The target is 4-carboxymuconolactone decarboxylase.

Target sequence: MSDKFEQGLAIRRQVLGAEYVDNSINNATDFTMPMQELVTKYCWGEVWGRDTLPLKTRSMINLAMITALNRPHELKLHVRGALNNGCTKEEIREVLLQTAIYCGVPAAIDAFRTAKEVIDEYEREAQPA

Starting minibinder sequence: SLEELRRRHRRAIAELRRRLEALERGADDRIARWFIRNGYQILERAERSIGDPEEFRFHYAQLYFAISNFAAAFGDRRR

Folding the sequences together gives this model.
Amino acid sequence: MSDKFEQGLAIRRQVLGAEYVDNSINNATDFTMPMQELVTKYCWGEVWGRDTLPLKTRSMINLAMITALNRPHELKLHVRGALNNGCTKEEIREVLLQTAIYCGVPAAIDAFRTAKEVIDEYEREAQPA
Amino acid sequence: SLEELRRRHRRAIAELRRRLEALERGADDRIARWFIRNGYQILERAERSIGDPEEFRFHYAQLYFAISNFAAAFGDRRR
Repeated sequence: MSDKFEQGLAIRRQVLGAEYVDNSINNATDFTMPMQELVTKYCWGEVWGRDTLPLKTRSMINLAMITALNRPHELKLHVRGALNNGCTKEEIREVLLQTAIYCGVPAAIDAFRTAKEVIDEYEREAQPA
Repeated sequence: SLEELRRRHRRAIAELRRRLEALERGADDRIARWFIRNGYQILERAERSIGDPEEFRFHYAQLYFAISNFAAAFGDRRR
């Protein structure tokens, strides 16, 4: 269990960024810590750790599902995660276009705004010297 | 000038390549090696884009975060 938790933590930090993940865990309370443990071990350690699907494929699936569920905070995190996993701007665009058709145009339009915002921030944060 | 920009991009890539190669030498498990492979795929895209300012900026950012996130997740601070 702790080995899978440590593996999950490493994956989670790699995909979503160490600062964000560490803040989430450090800010957890007695009430919220069991959810942090569940997510880290099972979402990240057990599911994301399976190599049947490439990392970027799992990110693209998440972008579609989170867009359809209308979860803006989670969408911002997972657009960044998709970028970290090597998704191109074009791949993210294709996911959101397909989501518009099967899940609704208004949600997908909001997701396009979020994705553009995250991509712009991402590029600003990591420019060459 | 465009030529000066290309030289800066080559130096930036060379530095990130060195960091990735160093991290690869310490990657002992399947998950770590998986992320290293992902980093090399991004590096290839960055190298192909060295003469395209917008494309390079994007792929450089991806490579930068892949390396820094890997170091934080799998480096000596990880236990």

All structures and binding effects described here are computed predictions, not experimental measurements.

## Candidate 1: Ile36Val and Phe65Arg

The binder's Ile36, in helix 2, has no steady target contact, while Phe65, in helix 3, rests against the target's Tyr122, Glu125 and Ala126. With both replaced, predicted binding is reduced. Arg65 forms a salt bridge to the target's Glu125 but loses Ala126 and lies near Arg80. Charge repulsion may contribute, though Val36, still without contacts, could also matter.

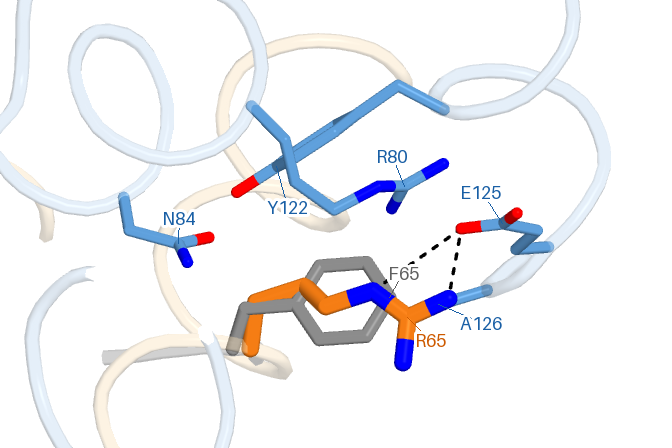
Phe65Arg near the target's Arg80, Tyr122 and Glu125, with the old side chain gray, the new one orange and target residues blue. Dashes in these pictures mark polar contacts in a single prediction; the text follows the consensus of the predictions, so the two can differ.

## Candidate 2: Arg30Tyr and Phe65Arg

In helix 2, Arg30 hydrogen-bonds to the target's Gly49 backbone and pairs with Asp51. Its mutation accompanies the same Phe65 replacement. Predicted affinity decreases sharply. Tyr30 touches Asp51 but keeps neither polar interaction, and Arg65 again approaches the target's Arg80, now without a salt bridge. Removing a positive charge from the acidic loop plausibly adds to the cost.

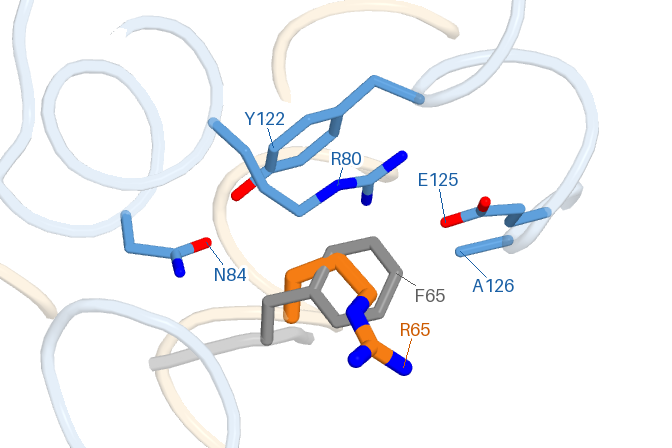
Phe65Arg beside the target's Arg80, Tyr122 and Glu125.

## Candidate 3: Ala61Gly and Asn69Phe

Both positions lie in helix 3, where Ala61 touches the target's Tyr122 and Asn69 hydrogen-bonds to the Gln14 backbone. Predicted binding is greatly reduced, and the binder cannot be placed reliably, so its new contacts are unknown. Glycine may loosen the helix, and phenylalanine's side chain cannot supply asparagine's hydrogen bond.

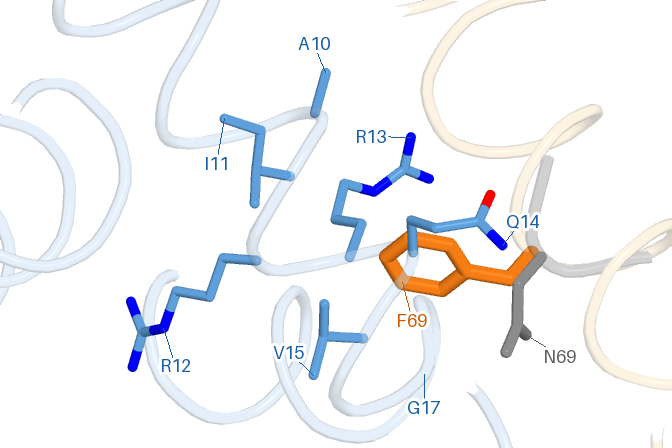
Asn69Phe, overlaid on the earlier design's pose, near the target's Arg13, Gln14 and Val15.

## Candidate 4: Phe35Leu and Phe65Tyr

Phe35, in helix 2, nestles among the target's Ile11, Gln14, Val15 and Leu55, while Phe65 lies by Tyr122, Glu125 and Ala126. This pair decreases predicted affinity. Leu35 reaches only the target's Ala10 and Gln14, and Tyr65 hydrogen-bonds to Glu125 but leaves Ala126. Lost hydrophobic contact may outweigh the new bond.

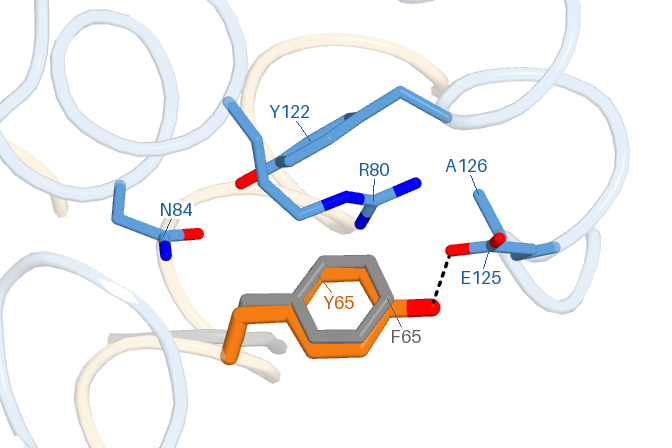
Phe65Tyr beside the target's Tyr122, Glu125 and Ala126.

## Candidate 5: Phe58Lys and Phe65Val

Phe58, in helix 3, contacts the target's Leu83, Thr88, Lys89 and Glu123. Replacing it together with Phe65 brings a large decrease in predicted affinity. Lys58 retains Glu123 but puts a positive charge near the target's Lys89, and Val65 keeps only Tyr122. Repulsion and the loss of aromatic surface are both plausible causes.

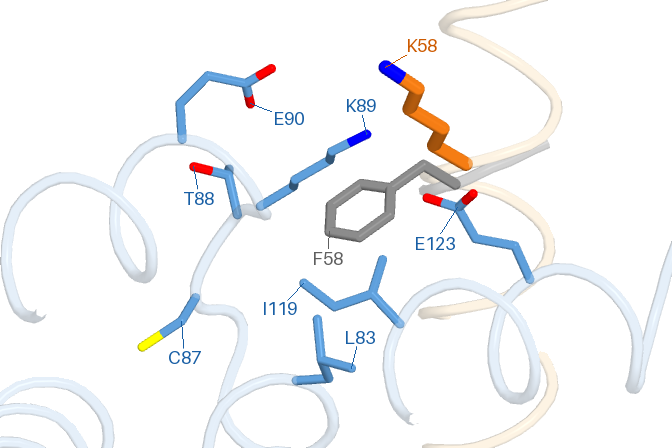
Phe58Lys near the target's Leu83, Lys89 and Glu123.

## Candidate 6: His9Arg and Tyr60Lys

His9, in helix 1, makes no lasting target contact, whereas Tyr60, in helix 3, lies along the target's C-terminal Ala126, Gln127 and Pro128. Predicted binding is strongly reduced. Arg9 finds no partner, and Lys60 only grazes the target's Pro128 and Ala129. A flat ring probably suits this stretch better than a flexible, charged chain.

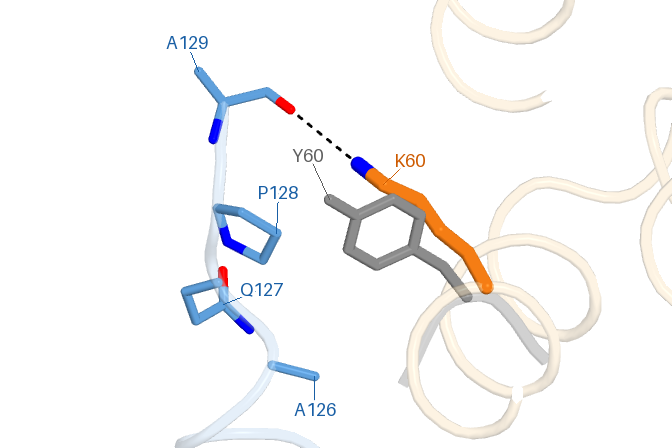
Tyr60Lys alongside the target's Ala126 to Ala129.

## Candidate 7: Trp34Arg

Trp34, in helix 2, leans on the target's Gly49, Asp51 and Leu55. With arginine here, predicted binding is improved. Arg34 keeps the Leu55 contact, forms a salt bridge with Asp51 and hydrogen-bonds to the backbones of Trp48, Arg50 and Leu53. Its guanidinium group suits a loop offering backbone carbonyls and a negative charge, apparently enough to offset the target's nearby Arg58. This candidate becomes the working design.

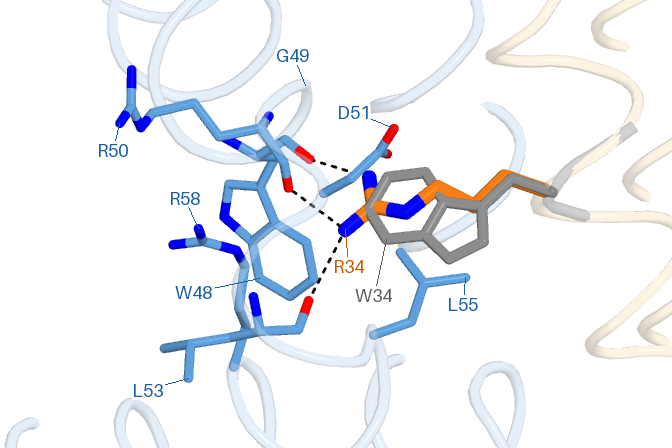
Trp34Arg among the target's Trp48, Arg50, Asp51, Leu53 and Leu55.

## Candidate 8: Phe35Pro

Phe35 still sits among the target's Ile11, Gln14, Val15 and Leu55. Predicted affinity decreases when proline takes its place. Pro35 loses Ile11 and Val15, as leucine did, and the binder's Arg30 loses its bond to the target's Gly49. The small ring likely underfills this patch and may also distort helix 2.

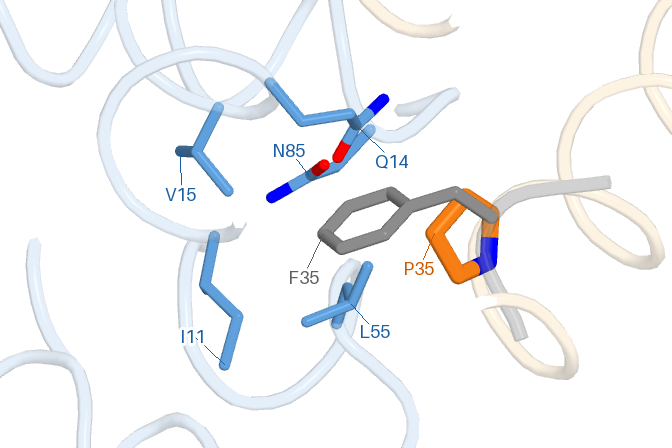
Phe35Pro facing the target's Ile11, Gln14, Val15 and Leu55.

## Candidate 9: Phe58Leu and Ala73Ser

Phe58 touches the target's Leu83, Thr88, Lys89, Ile119 and Glu123, and Ala73, later in helix 3, meets Ala10, Arg13 and Gln14. Predicted binding is essentially unchanged. Leu58 keeps only Lys89 and Glu123, Ser73 makes faint contact, and the binder's Gln62 gains the target's Tyr122. Either both mutations are tolerated or their effects cancel. Neither is carried forward here.

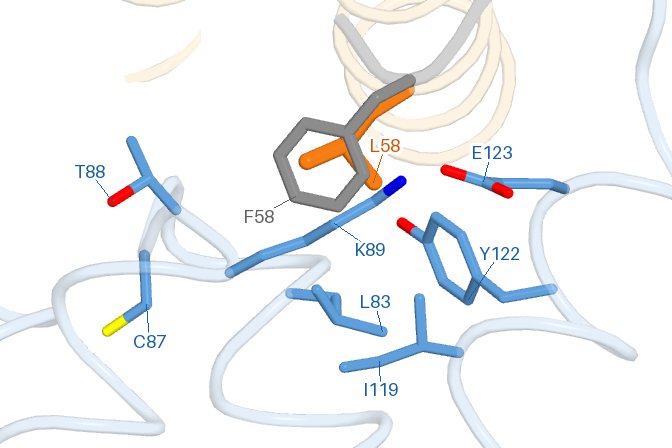
Phe58Leu near the target's Leu83, Lys89 and Glu123.

## Candidate 10: Phe58Leu and Tyr64Asp

The same Phe58 mutation now accompanies one at Tyr64, a helix 3 residue touching the target's Ala126. Predicted affinity increases. Leu58 and the binder's Gln62 settle against the target's Tyr122, while Asp64 has no steady partner. The binder's Asn38 shifts its backbone hydrogen bond from the target's Asn84 to Asn85. The binder may seat slightly differently, but the contacts do not clearly explain the gain. Both mutations join the working design.

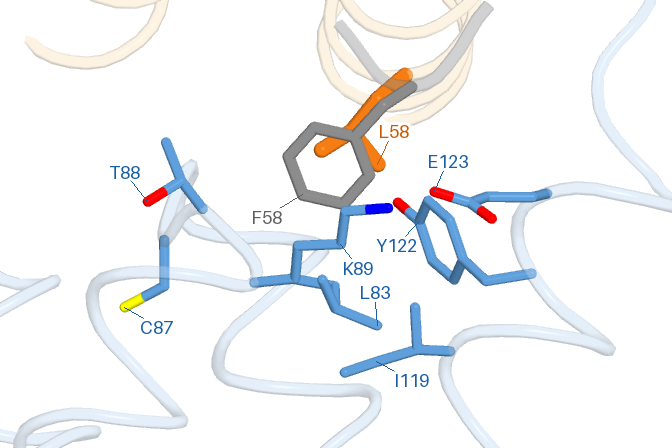
Phe58Leu near the target's Ile119, Tyr122 and Glu123.

## Candidate 11: Ile13Val and Phe35Pro

The binder's Ile13, in helix 1, has no regular target contact, while Phe35 covers the target's Ile11, Val15 and Leu55 patch. The result is a steep decrease in predicted affinity. Val13 remains uninvolved, Pro35 meets only the target's Ala10 and Gln14, and the binder's Arg30 loses Gly49 and Asp51. Proline again seems to unsettle helix 2, though Val13 may contribute.

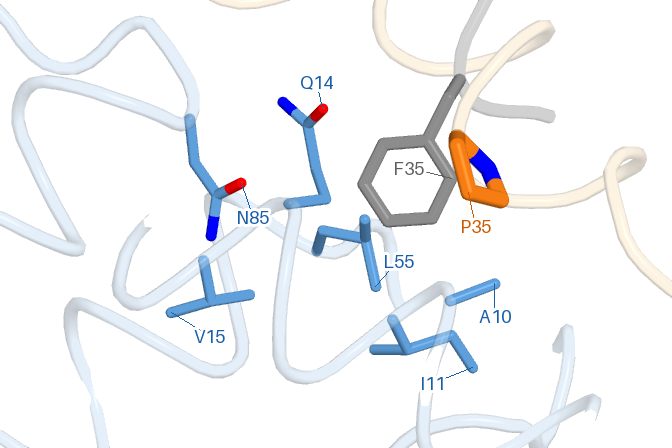
Phe35Pro near the target's Ala10, Ile11 and Gln14.

## Candidate 12: Arg34Gln and Phe65Leu

Arg34 engages the target's Asp51 and the surrounding loop backbone, and Phe65 now lies against the target's Gly17 and Asn84. Together, the mutations greatly reduce predicted binding. Gln34 keeps only the target's Leu55, while Leu65 touches Asn84 and Tyr122. Shorter and neutral, glutamine reproduces none of arginine's polar network, a likely part of the loss.

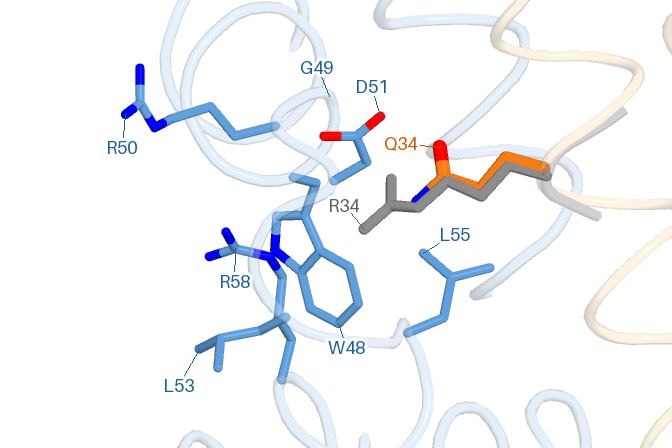
Arg34Gln beside the target's Trp48, Arg50, Asp51 and Leu55.

## Candidate 13: His9Tyr and Ala66Asn

His9 has no steady partner, and Ala66, in helix 3, hydrogen-bonds through its backbone to the target's Gln14. Predicted binding is improved. Tyr9 rests on the target's Pro128, as does the binder's Phe56. Asn66 keeps the backbone bond and adds bonds to the target's Gln14 and the Asn84 backbone. Aromatic rings suit proline, and an amide can bridge polar groups, so either mutation could help. Both enter the working design.

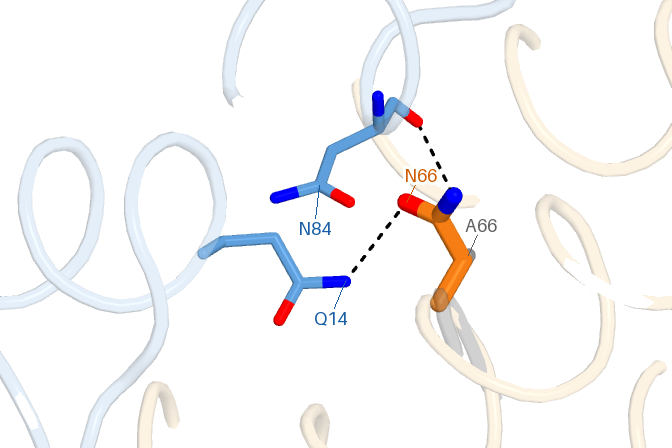
Ala66Asn with the target's Gln14 and Asn84.

## Candidate 14: Phe35Val and Asn38Ser

Phe35 occupies its hydrophobic patch, and Asn38, a helical turn away, touches the target's Leu55 and bonds to the Asn85 backbone. Shortening both decreases predicted affinity. Val35 retains only the target's Gln14, and Ser38 merely brushes Asn85. The binder's Arg34 also loses its bonds to the target's Trp48 and Arg50, suggesting that these helix 2 contacts support one another.

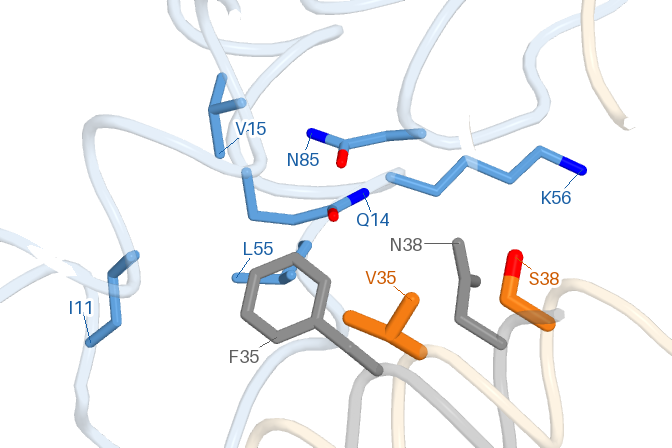
Phe35Val and Asn38Ser near the target's Gln14, Leu55 and Asn85.

## Candidate 15: Arg45Gly

Arg45, in helix 2, bonds to the target's Gly86 backbone and pairs with Glu91, but lies near Lys56. Removing its side chain leaves predicted binding about unchanged. Gly45 makes no steady contact, so arginine's attractions and repulsion may roughly cancel. The working design keeps Arg45.

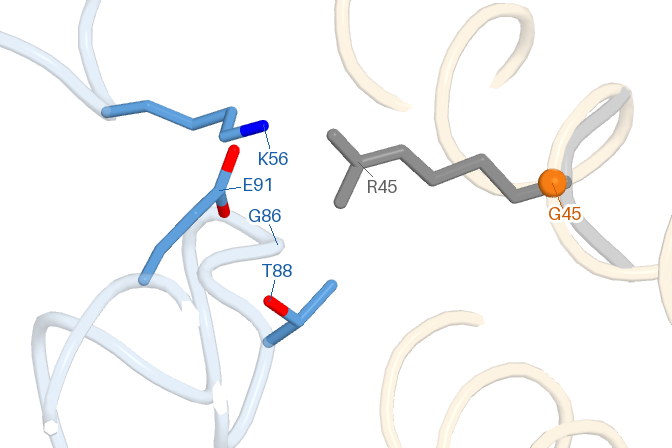
Arg45Gly near the target's Lys56, Gly86 and Glu91.

## Candidate 16: Arg45Asn and Arg57Leu

Arg45 has the same partners, while Arg57, in helix 3, only skims the target's Ala126 and Gln127. Again, predicted binding is largely unchanged. Asn45 grazes the target's Gly86, and Leu57 takes up contact with Pro128 as the binder's Phe56 loses it, possibly an even exchange. Neither mutation is kept.

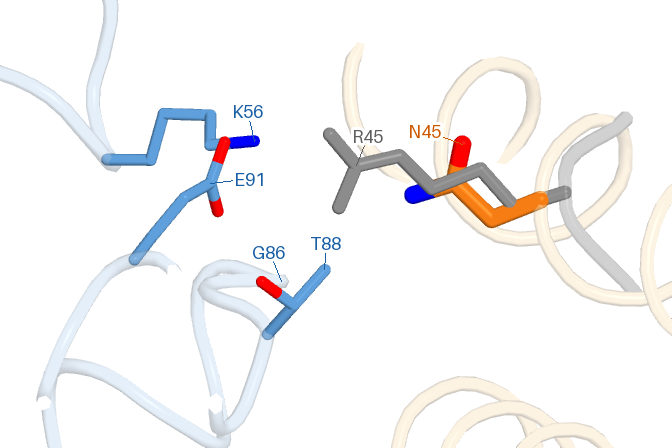
Arg45Asn near the target's Lys56, Gly86 and Glu91.

## What the predictions favor

The best design is candidate 13, carrying His9Tyr, Trp34Arg, Phe58Leu, Tyr64Asp and Ala66Asn. Its interface is confidently modelled, and its predicted binding is greatly improved over the start.

Final sequence: SLEELRRRYRRAIAELRRRLEALERGADDRIARRFIRNGYQILERAERSIGDPEEFRLHYAQLDFNISNFAAAFGDRRR

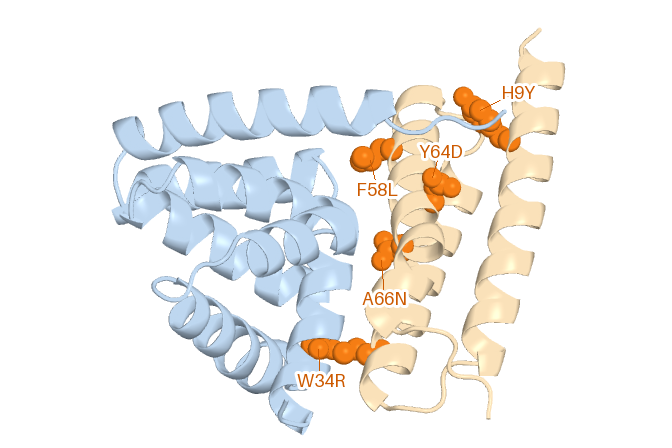
The final complex, with the target pale blue, the binder pale orange and side chains that differ from the start as orange spheres.

On binder helix 2, the predictions favor arginine at 34, the only gain isolated to one mutation, alongside Arg30 at the target's Asp51 loop. They also favor a large hydrophobic ring at 35, against the target's Ile11, Val15 and Leu55. Position 45 appears permissive.

The remaining preferences rest on paired mutations and are less certain. The binder's Asn38, Gln62, Asn66 and Asn69 offer amides to the target's Gln14 and the backbone from Leu83 to Cys87. Aromatic rings at binder positions 9 and 60 suit the target's Pro128, and Leu58 meets Tyr122. Phe65 is worth keeping, since every candidate replacing it has reduced predicted binding.

The predictions disfavor proline or smaller side chains at binder position 35, glycine at 61 combined with phenylalanine at 69, lysine at 60, and positive charges at 58 or 65, near the target's Lys89 and Arg80.